The target is a winged helix-turn-helix domain-containing protein from Colwelliaceae.

Target sequence (residues unprefixed): MSLQRHKGKQQVTVMGSLSICKGSRQVKVDKQEVNLTSLEFNLLTLLMKHSPELLPRASIIKQLFHGAEHKQQVINIHISNLRKKLQHYSSGLSIQAMRGQGYYLVVEKSPL

Starting antibody Fv (heavy H: and light L: chains, each numbered sequentially): VH: EVKLQESGPSLVKPSQTLSLTCSVTGDSISLGYWSWIRQFPGNRLEYMGFVEYSGKAYYNPSLKSRISITRDTSKNQYYLDLNSVTTEDTAVYYCANSLLEYWGQGTTVTVSS VL: DIELTQSPATLSVTPGNSVSISCRASQSPTNSYLRNFLFWYQQKSHESPRLLIKYLTRLQSGIPSRFSGSGSGTDFTLSINSVETEDLAVYFCQQMYDEYTTFGGGTKLEIK

Modelled complex:
Amino acid sequence: MSLQRHKGKQQVTVMGSLSICKGSRQVKVDKQEVNLTSLEFNLLTLLMKHSPELLPRASIIKQLFHGAEHKQQVINIHISNLRKKLQHYSSGLSIQAMRGQGYYLVVEKSPL
Amino acid sequence: EVKLQESGPSLVKPSQTLSLTCSVTGDSISLGYWSWIRQFPGNRLEYMGFVEYSGKAYYNPSLKSRISITRDTSKNQYYLDLNSVTTEDTAVYYCANSLLEYWGQGTTVTVSS
Amino acid sequence: DIELTQSPATLSVTPGNSVSISCRASQSPTNSYLRNFLFWYQQKSHESPRLLIKYLTRLQSGIPSRFSGSGSGTDFTLSINSVETEDLAVYFCQQMYDEYTTFGGGTKLEIK
């Protein structure tokens, strides 16, 4: 009854110049669509949920890899790829690392 | 729920090596990072260092020449070795998980002749 | 290196009154994104520290809402509204900075 009205509602999360519609999994910077892999999208969403707090590596494994500990070897690669895309599209977001502990997403400081 | 438990000797002689074990249940020490903290008489806390998921350790510069933090993932344990102790190393020693949300109960170590 | 100075060293309060505990950093972190990485702990007699406040203002799960954190720059505050007798403890601030961290010297809260 009421559920059909909720499904017509767009949920858009904005951070920096980046916007995400979680229902459609569409990511944009301004009007330009950003193509993320499914993993990159889930990682970005998790970083945004925790921002500006540290997202521990253990949380990435538990939430995105269902506790598969061998996937720790590739987290840095996925972060690097996501970071490159955020920079390429001028999202205004920065993925910071706390060495050996995890990552956190912040809005880049403007000099002005 | 993560639980941490320190174990080791309560008395160590000056110039010896203090060796402690942290036994972890409820989480894998192969995930995240795992810390040692100590508390001196008079309540002052000192962060000693941590071991990360890869097994690499990072140390407080004030302890760098004397400290070693290692782990055994098969036992789900990680370890503190502090060399060349003096009476100034008398403290309660804690292990703790990532972001220091869960602490062990602490173990009192006295350095005395 | 960043030193955290807490004041007062001891604070005595009647139950029902409110108190504030100060923590001052000797300098801001070089990486300005880390300035929100300030945490508060409670330590009751013969217990290990318990996390109260994370990331400057966020209340840890299971902690009563009478506890709150605030601050900016190098000056930070833990507030306890309507102190209860169970709040007898030593309180510590902690600033997380890269691969190691420092703690404040502690503030002992005594109940009249």
């Amino acid at each position: 009854m009421s559920l059909q009205r909720h499904k017509g509602k767009q949920q858009v999360t904005v951070m920096g110049s980046l916007s995400i519609c979680k229902g459609s999994r569409q990511v944009k910077v301004d009007k330009q669509e950003v193509n993320l892999t499914s993993l990159e999208f889930n990682l970005l969403t998790l970083l945004m949920k925790h921002s500006p707090e540290l997202l521990p590596r253990a949380s990435i494994i538990k939430q995105l890899f269902h506790g598969a500990e061998h996937k720790q070897q590739v987290i840095n690669i996925h972060i690097s790829n996501l970071r490159k895309k955020l920079q390429h599209y001028s999202s205004g977001l920065s993925i910071q690392a706390m060495r050996g502990q995890g990552y956190y997403l912040v809005v880049e400081k403007s000099p002005l | 729920e993560v639980k941490l438990q320190e174990s080791g000797p309560s008395l160590v002689k000056p110039s010896q090596t203090l060796s402690l074990t942290c036994s972890v249940t409820g989480d894998s020490i192969s995930l995240g990072y795992w810390s040692w903290i100590r508390q001196f008489p008079g309540n002052r806390l000192e962060y000693m260092g941590f071991v990360e998921y890869s097994g690499k350790a990072y140390y407080n510069p004030s302890l760098k020449s004397r400290i070693s933090i290692t782990r055994d993932t098969s036992k789900n344990q990680y370890y503190l070795d502090l060399n060349s102790v003096t009476t100034e190393d008398t403290a309660v020693y804690y292990c703790a998980n990532s972001l220091l949300e869960y602490w062990g109960q602490g173990t009192t170590v006295t350095v005395s002749s | 290196d960043i030193e955290l100075t807490q004041s007062p060293a001891t604070l005595s309060v009647t139950p029902g009154n409110s108190v504030s505990i100060s923590c001052r950093a000797s300098q801001s972190p070089t990486n300005s994104y880390l300035r929100n990485f300030l945490f508060w702990y409670q330590q009751k007699s013969h217990e290990s520290p318990r996390l109260l406040i994370k990331y400057l203002t966020r209340l840890q799960s299971g902690i009563p809402s009478r506890f709150s954190g605030s601050g900016s720059g190098t000056d930070f505050t833990l507030s306890i509204n309507s102190v209860e007798t169970e709040d007898l403890a030593v309180y510590f601030c902690q600033q997380m900075y890269d691969e190691y961290t420092t703690f404040g010297g502690g503030t002992k809260l005594e109940i009249k």

Every structure and binding outcome here is a computed prediction, not a measurement.

## Variant 1

Problem: Assess whether L:S32→W and L:Y33→L in CDR-L1, with L:D98→Y in CDR-L3, are likely to raise or lower affinity.

Solution: Predicted affinity falls sharply, so the starting design remains the parent, the best so far. L:Y33 lies against target strand residues Y104 and V106, while L:S32 and L:D98 make little or no contact. The variant cannot be placed reliably. Losing the ring may matter, but no edit is isolated.

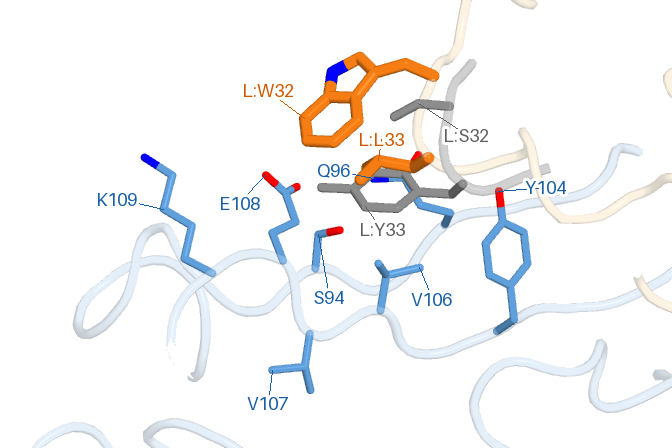
L:Y33→L and L:S32→W near Y104 and V106, with old side chains gray, new ones orange and target residues blue. Each close-up shows one of several predicted models, with close polar atoms joined by dashes; the text follows the consensus of the predictions, so the two can differ.

## Variant 2

Problem: How would L:Y55→R in CDR-L2 change the interaction?

Solution: It is predicted to weaken it greatly. The tyrosine rests on the E53–L54 loop and hydrogen-bonds to the L54 backbone. Arginine might seem to suit acidic E53, but L:R58 already pairs with it, and no dependable binding mode emerges. A flexible cation probably cannot replace the ring and its hydroxyl.

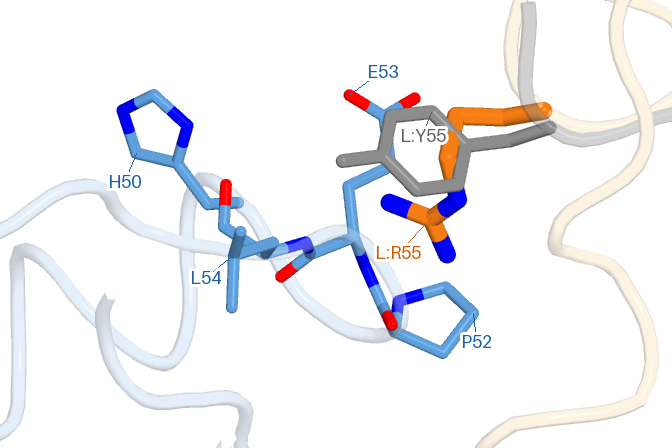
L:Y55→R near E53 and L54, overlaid on the parent's pose.

## Variant 3

Problem: Does L:L34→H in CDR-L1 improve binding?

Solution: No, predicted binding stays about the same, and the parent stands. Leucine sits against Y104. Histidine keeps that contact, hydrogen-bonds to Y104 and reaches M98, while L:Y33 gains a hydrogen bond to E108. Partly burying a polar ring may cost what these additions earn.

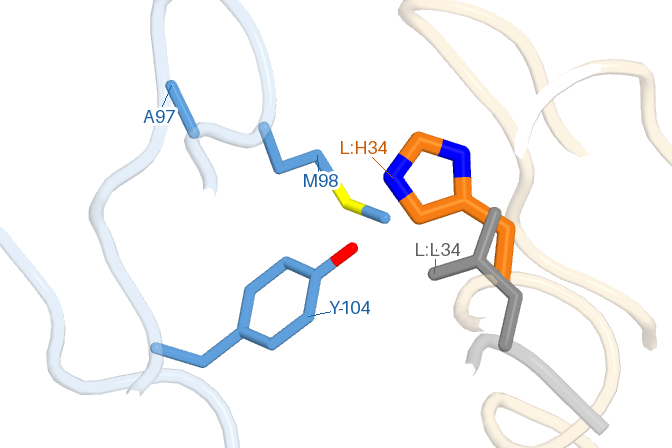
L:L34→H beside M98 and Y104.

## Variant 4

Problem: Is H:F50→N in CDR-H2 likely to gain or lose affinity?

Solution: Likely neither; predicted affinity holds, and the edit is not kept. Phenylalanine covers G100 and Q101, whereas the smaller asparagine makes no lasting contact. L:Y55 also loses its packing against L54. The H:F50 ring apparently contributes little.

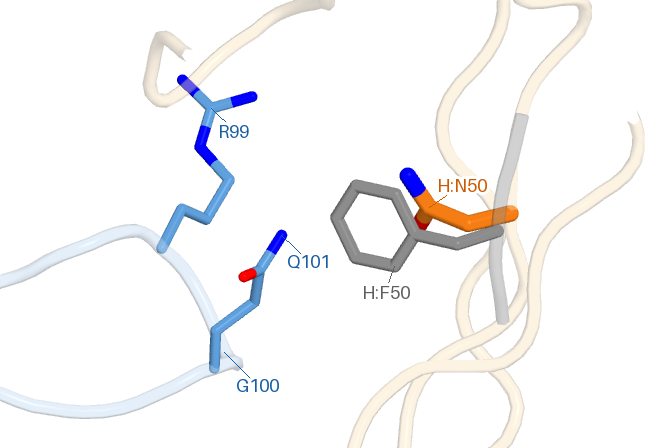
H:F50→N near G100 and Q101.

## Variant 5

Problem: What would H:S30→G in CDR-H1 do to the interaction?

Solution: It is predicted to change little, so serine stays. The hydrogen bond to helix residue Q72 comes from the binder's backbone, which glycine supplies equally well. L:Y55 again eases off L54 without evident cost.

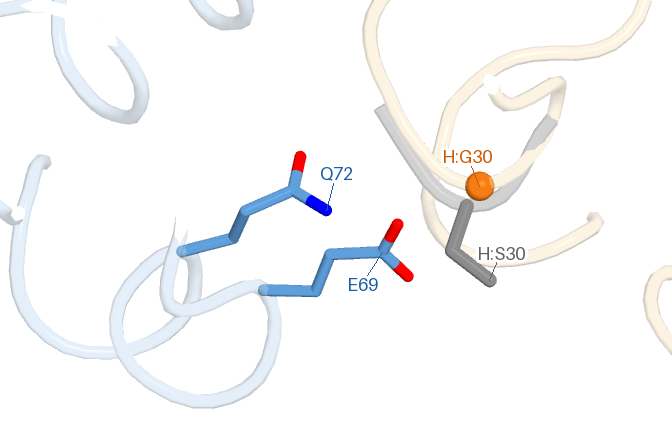
H:S30→G near E69 and Q72.

## Variant 6

Problem: Does L:L34→Q make the antibody bind better?

Solution: No, it is predicted to bind far worse, with no trustworthy placement on the target. Polarity alone cannot explain this, since histidine is tolerated. Leucine and histidine may both offer Y104 a compact packing surface that a flexible amide lacks.

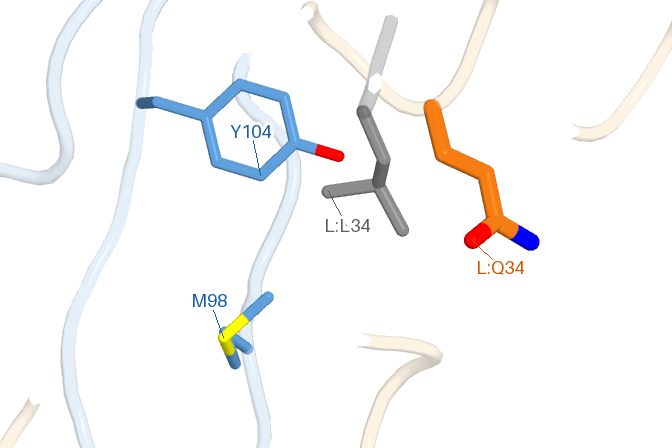
L:L34→Q near M98 and Y104.

## Variant 7

Problem: Assess the likely effect of L:Y55→F on affinity.

Solution: A large loss is predicted, and the complex no longer models convincingly. Phenylalanine retains the ring and removes only the hydroxyl that bonds to the L54 backbone. Together with the arginine result, this suggests that the precisely placed hydrogen bond anchors the binder.

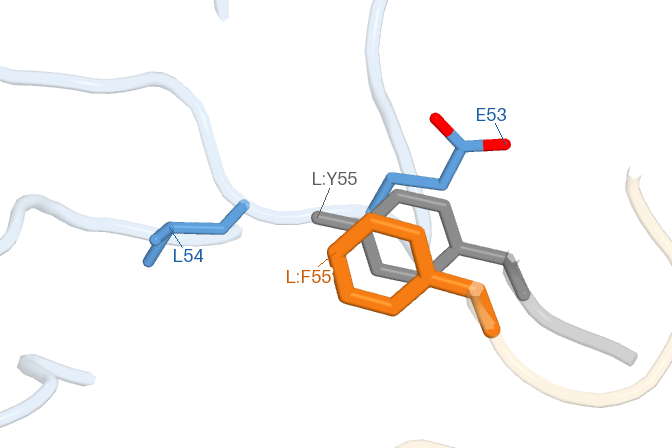
L:Y55→F beside E53 and L54.

## Variant 8

Problem: How would H:Y33→W in CDR-H1, with L:R35→P in CDR-L1 and L:D98→E, change the interaction?

Solution: Predicted binding is essentially unchanged, and the set is not adopted. Tryptophan gives up tyrosine's hydrogen bond to Q101 but still leans on it and reaches L54. Neither residue at L:35 holds a target contact, and L:E98 loses aspartate's glancing approach to M98, R99 and Q101. The edits could be individually neutral or could cancel.

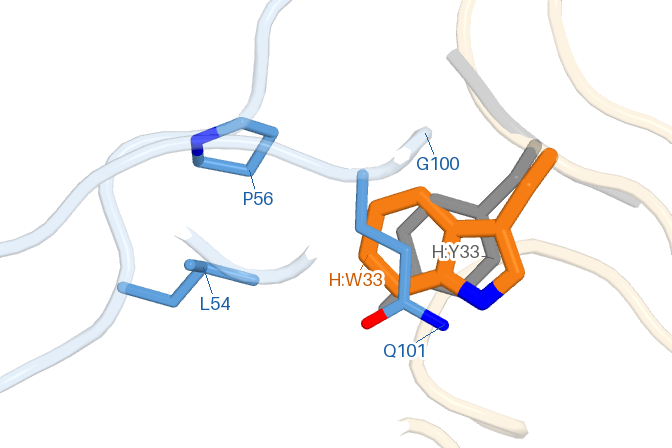
H:Y33→W near L54 and Q101.

## Variant 9

Problem: Does L:M96→W in CDR-L3 improve binding?

Solution: No, predicted binding is worse. Methionine nestles against the target's M98, while tryptophan meets Q101 instead. Elsewhere, L:Y33 gains a hydrogen bond to S51 and L:R58 touches P52. The rigid ring probably shifts the fit and sacrifices a well-matched hydrophobic pairing.

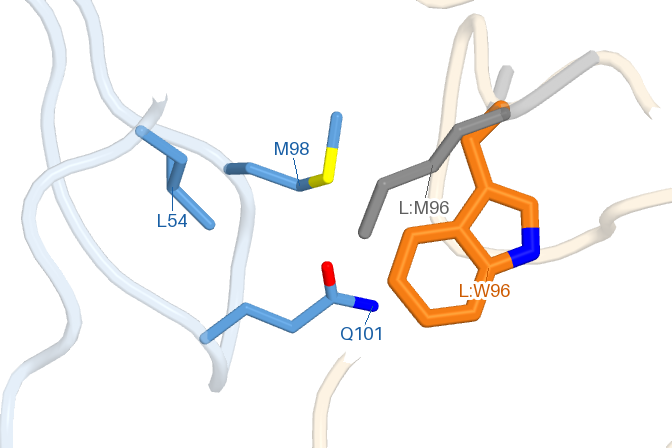
L:M96→W near M98 and Q101.

## Variant 10

Problem: Are H:E52→S and H:K56→S in CDR-H2, with L:Y33→V, likely to gain or lose affinity?

Solution: They are predicted to lose a great deal, leaving no credible binding mode. In the parent, H:E52 lies against G100, H:K56 has no stable partner, and L:Y33 spans Y104 and V106. As in variant 1, a smaller aliphatic residue replaces that tyrosine, which makes it a suspect without proving it responsible.

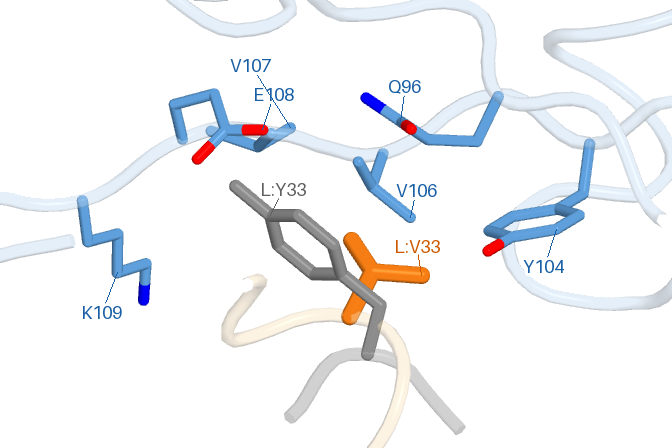
L:Y33→V near Y104 and V106.

## Variant 11

Problem: How would H:Y33→W alone change the interaction?

Solution: It is predicted to strengthen it, and this variant becomes the parent. The larger indole bridges Q101 and L54, and covering that leucine apparently outweighs the lost hydrogen bond to Q101. This suggests that one or both light-chain edits in variant 8 mask the benefit.

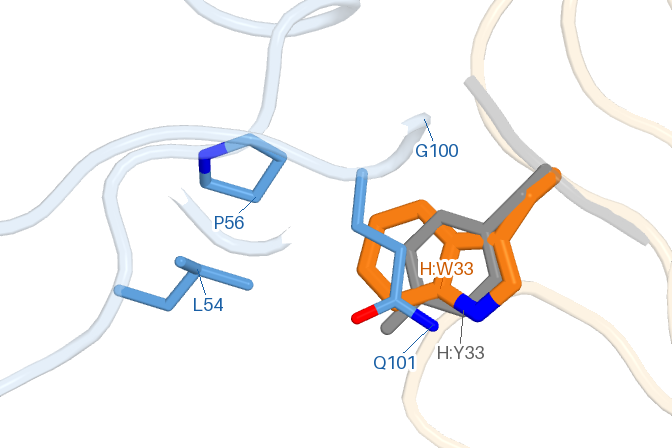
H:Y33→W beside L54 and Q101.

## Variant 12

Problem: Does L:N36→R in CDR-L1 make the new parent bind better?

Solution: No, predicted binding stays about level, so asparagine remains. It only grazes loop residue P52, which the longer arginine lies against. The new charge finds no salt-bridge partner, and this extra packing seems to be worth little.

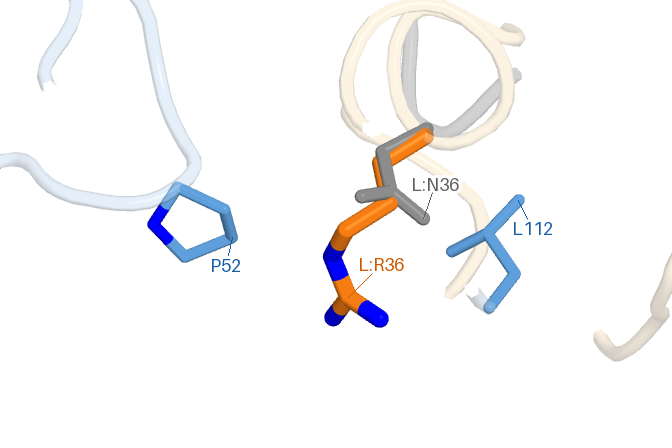
L:N36→R near P52 and L112.

## Variant 13

Problem: Assess how L:N31→S in CDR-L1, with L:Y55→W and L:R58→W in CDR-L2, is likely to affect affinity.

Solution: Predicted affinity drops steeply, and the binder's position becomes uncertain. The edits remove the side chains that hydrogen-bond to Y104 (L:N31), bond to the L54 backbone (L:Y55) and form a salt bridge with E53 (L:R58). Given the earlier results, losing L:Y55 could suffice, so the other edits cannot be judged separately.

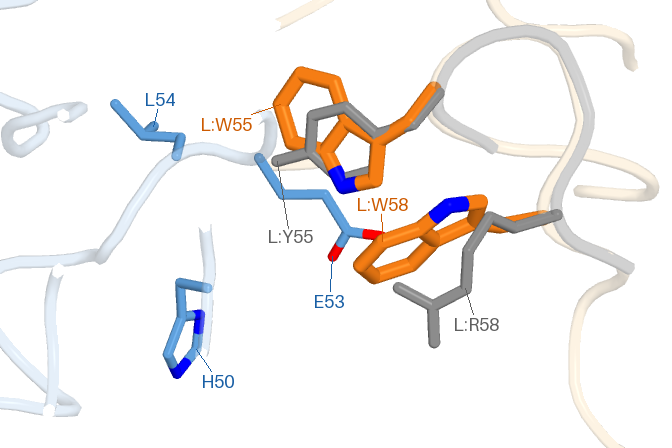
L:R58→W and L:Y55→W near E53 and L54, overlaid on the parent's pose.

## Variant 14

Problem: What would H:E52→D, H:S98→G in CDR-H3 and L:T30→P in CDR-L1 do to the interaction?

Solution: They are predicted to strengthen it, and all carry forward into a new parent. The shorter aspartate still touches G100, and H:Y53 now settles there too, although H:S30 loses its backbone bond to Q72. The other edited positions make no lasting target contact before or after, but glycine and proline could alter loop shape. No single edit can be credited.

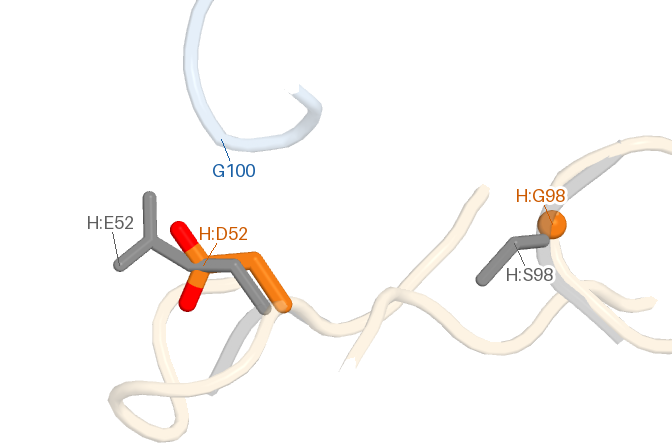
H:E52→D and H:S98→G, shown with G100.

## Variant 15

Problem: Does H:D52→Y improve binding?

Solution: No, predicted binding is far worse. Tyrosine still meets G100, but its neighbours lose their hold: H:F50 on Q101, H:Y53 on G100 and H:Y58 on R99. The H:S30 bond to Q72 returns without rescuing it. The bulky ring probably props CDR-H2 away from the target loop, where glutamate and aspartate both fit.

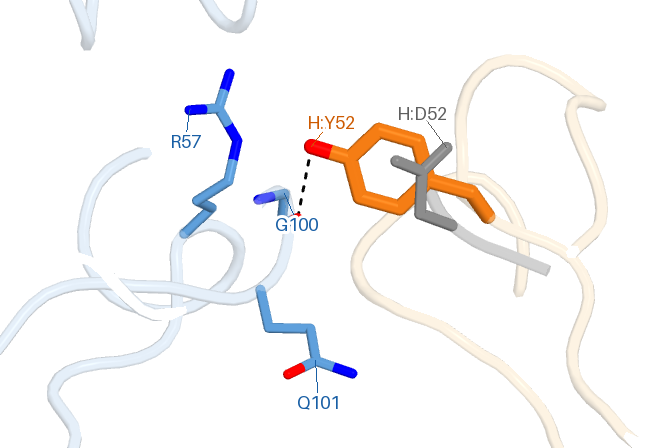
H:D52→Y near R57, G100 and Q101.

## Variant 16

Problem: Is L:E99→D in CDR-L3 likely to gain or lose affinity?

Solution: Likely neither; predicted affinity holds, and the parent stays. Glutamate merely brushes the target's R99 and Q101, whereas aspartate forms a salt bridge with R99. Such pairs often earn little at a protein's surface, where water competes for both charges.

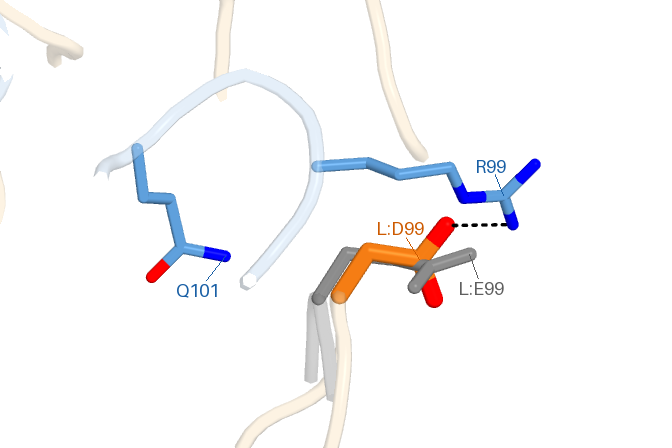
L:E99→D near R99 and Q101.

## Variant 17

Problem: How would H:W33→L, H:Y58→W in CDR-H2 and L:Y97→L in CDR-L3 change the interaction?

Solution: They are predicted to weaken it and are not kept. H:L33 touches G100 and Q101 but misses L54, H:W58 loses tyrosine's contact with R99, and L:97 only skims M98 either way. H:F50 leaves Q101 and H:D52 leaves G100, despite added contacts with Q72 and P52 elsewhere. Uncovering L54 is a plausible cause, consistent with variant 11, but is not isolated.

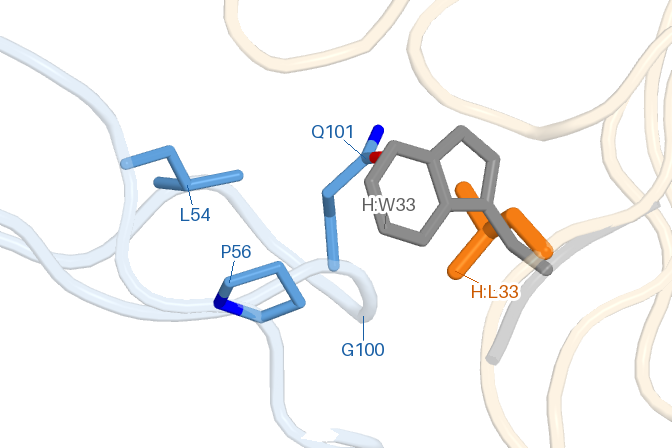
H:W33→L near L54, G100 and Q101.

## The resulting design

The best design is variant 14, carrying H:Y33→W, H:E52→D, H:S98→G and L:T30→P. It is predicted to bind far better than the start, with moderate confidence in the modelled interface.

Final sequence: VH: EVKLQESGPSLVKPSQTLSLTCSVTGDSISLGWWSWIRQFPGNRLEYMGFVDYSGKAYYNPSLKSRISITRDTSKNQYYLDLNSVTTEDTAVYYCANGLLEYWGQGTTVTVSS VL: DIELTQSPATLSVTPGNSVSISCRASQSPPNSYLRNFLFWYQQKSHESPRLLIKYLTRLQSGIPSRFSGSGSGTDFTLSINSVETEDLAVYFCQQMYDEYTTFGGGTKLEIK

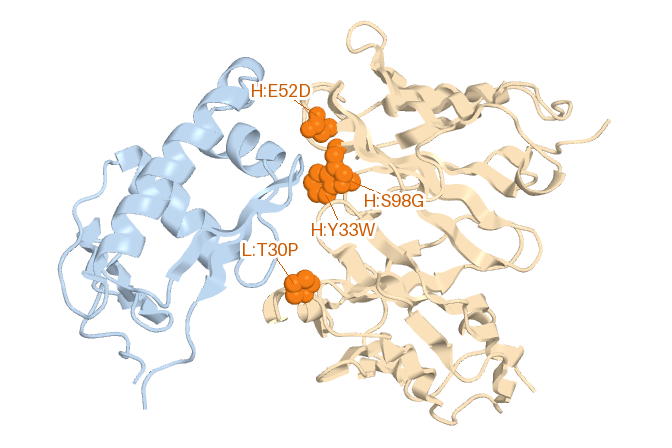
The final complex, with the target pale blue, the binder pale orange and changed side chains as orange spheres.

## What the target wants

The predictions favor a close fit around L54. L:55 needs tyrosine, apparently for its bond to the target backbone, and H:33 does best with tryptophan spanning L54 and Q101. Along the strands, they favor methionine at L:96 against M98, leucine or histidine at L:34 against Y104, and, less certainly, tyrosine at L:33. Beside G100, H:52 suits a modest side chain such as aspartate.

Other modelled contacts are never tested alone but seem worth preserving: L:R58 with E53, L:N31 with Y104, L:F37 across L54, M98 and Y104, and, on the helices, H:D27 with K62, H:L31 against A58 and I61, and H:Y53 with R57.

The predictions argue against replacing L:Y55, putting glutamine at L:34, or adding bulky rings at H:52 or L:96. Extra contacts from L:36 or L:99 bring no clear predicted gain.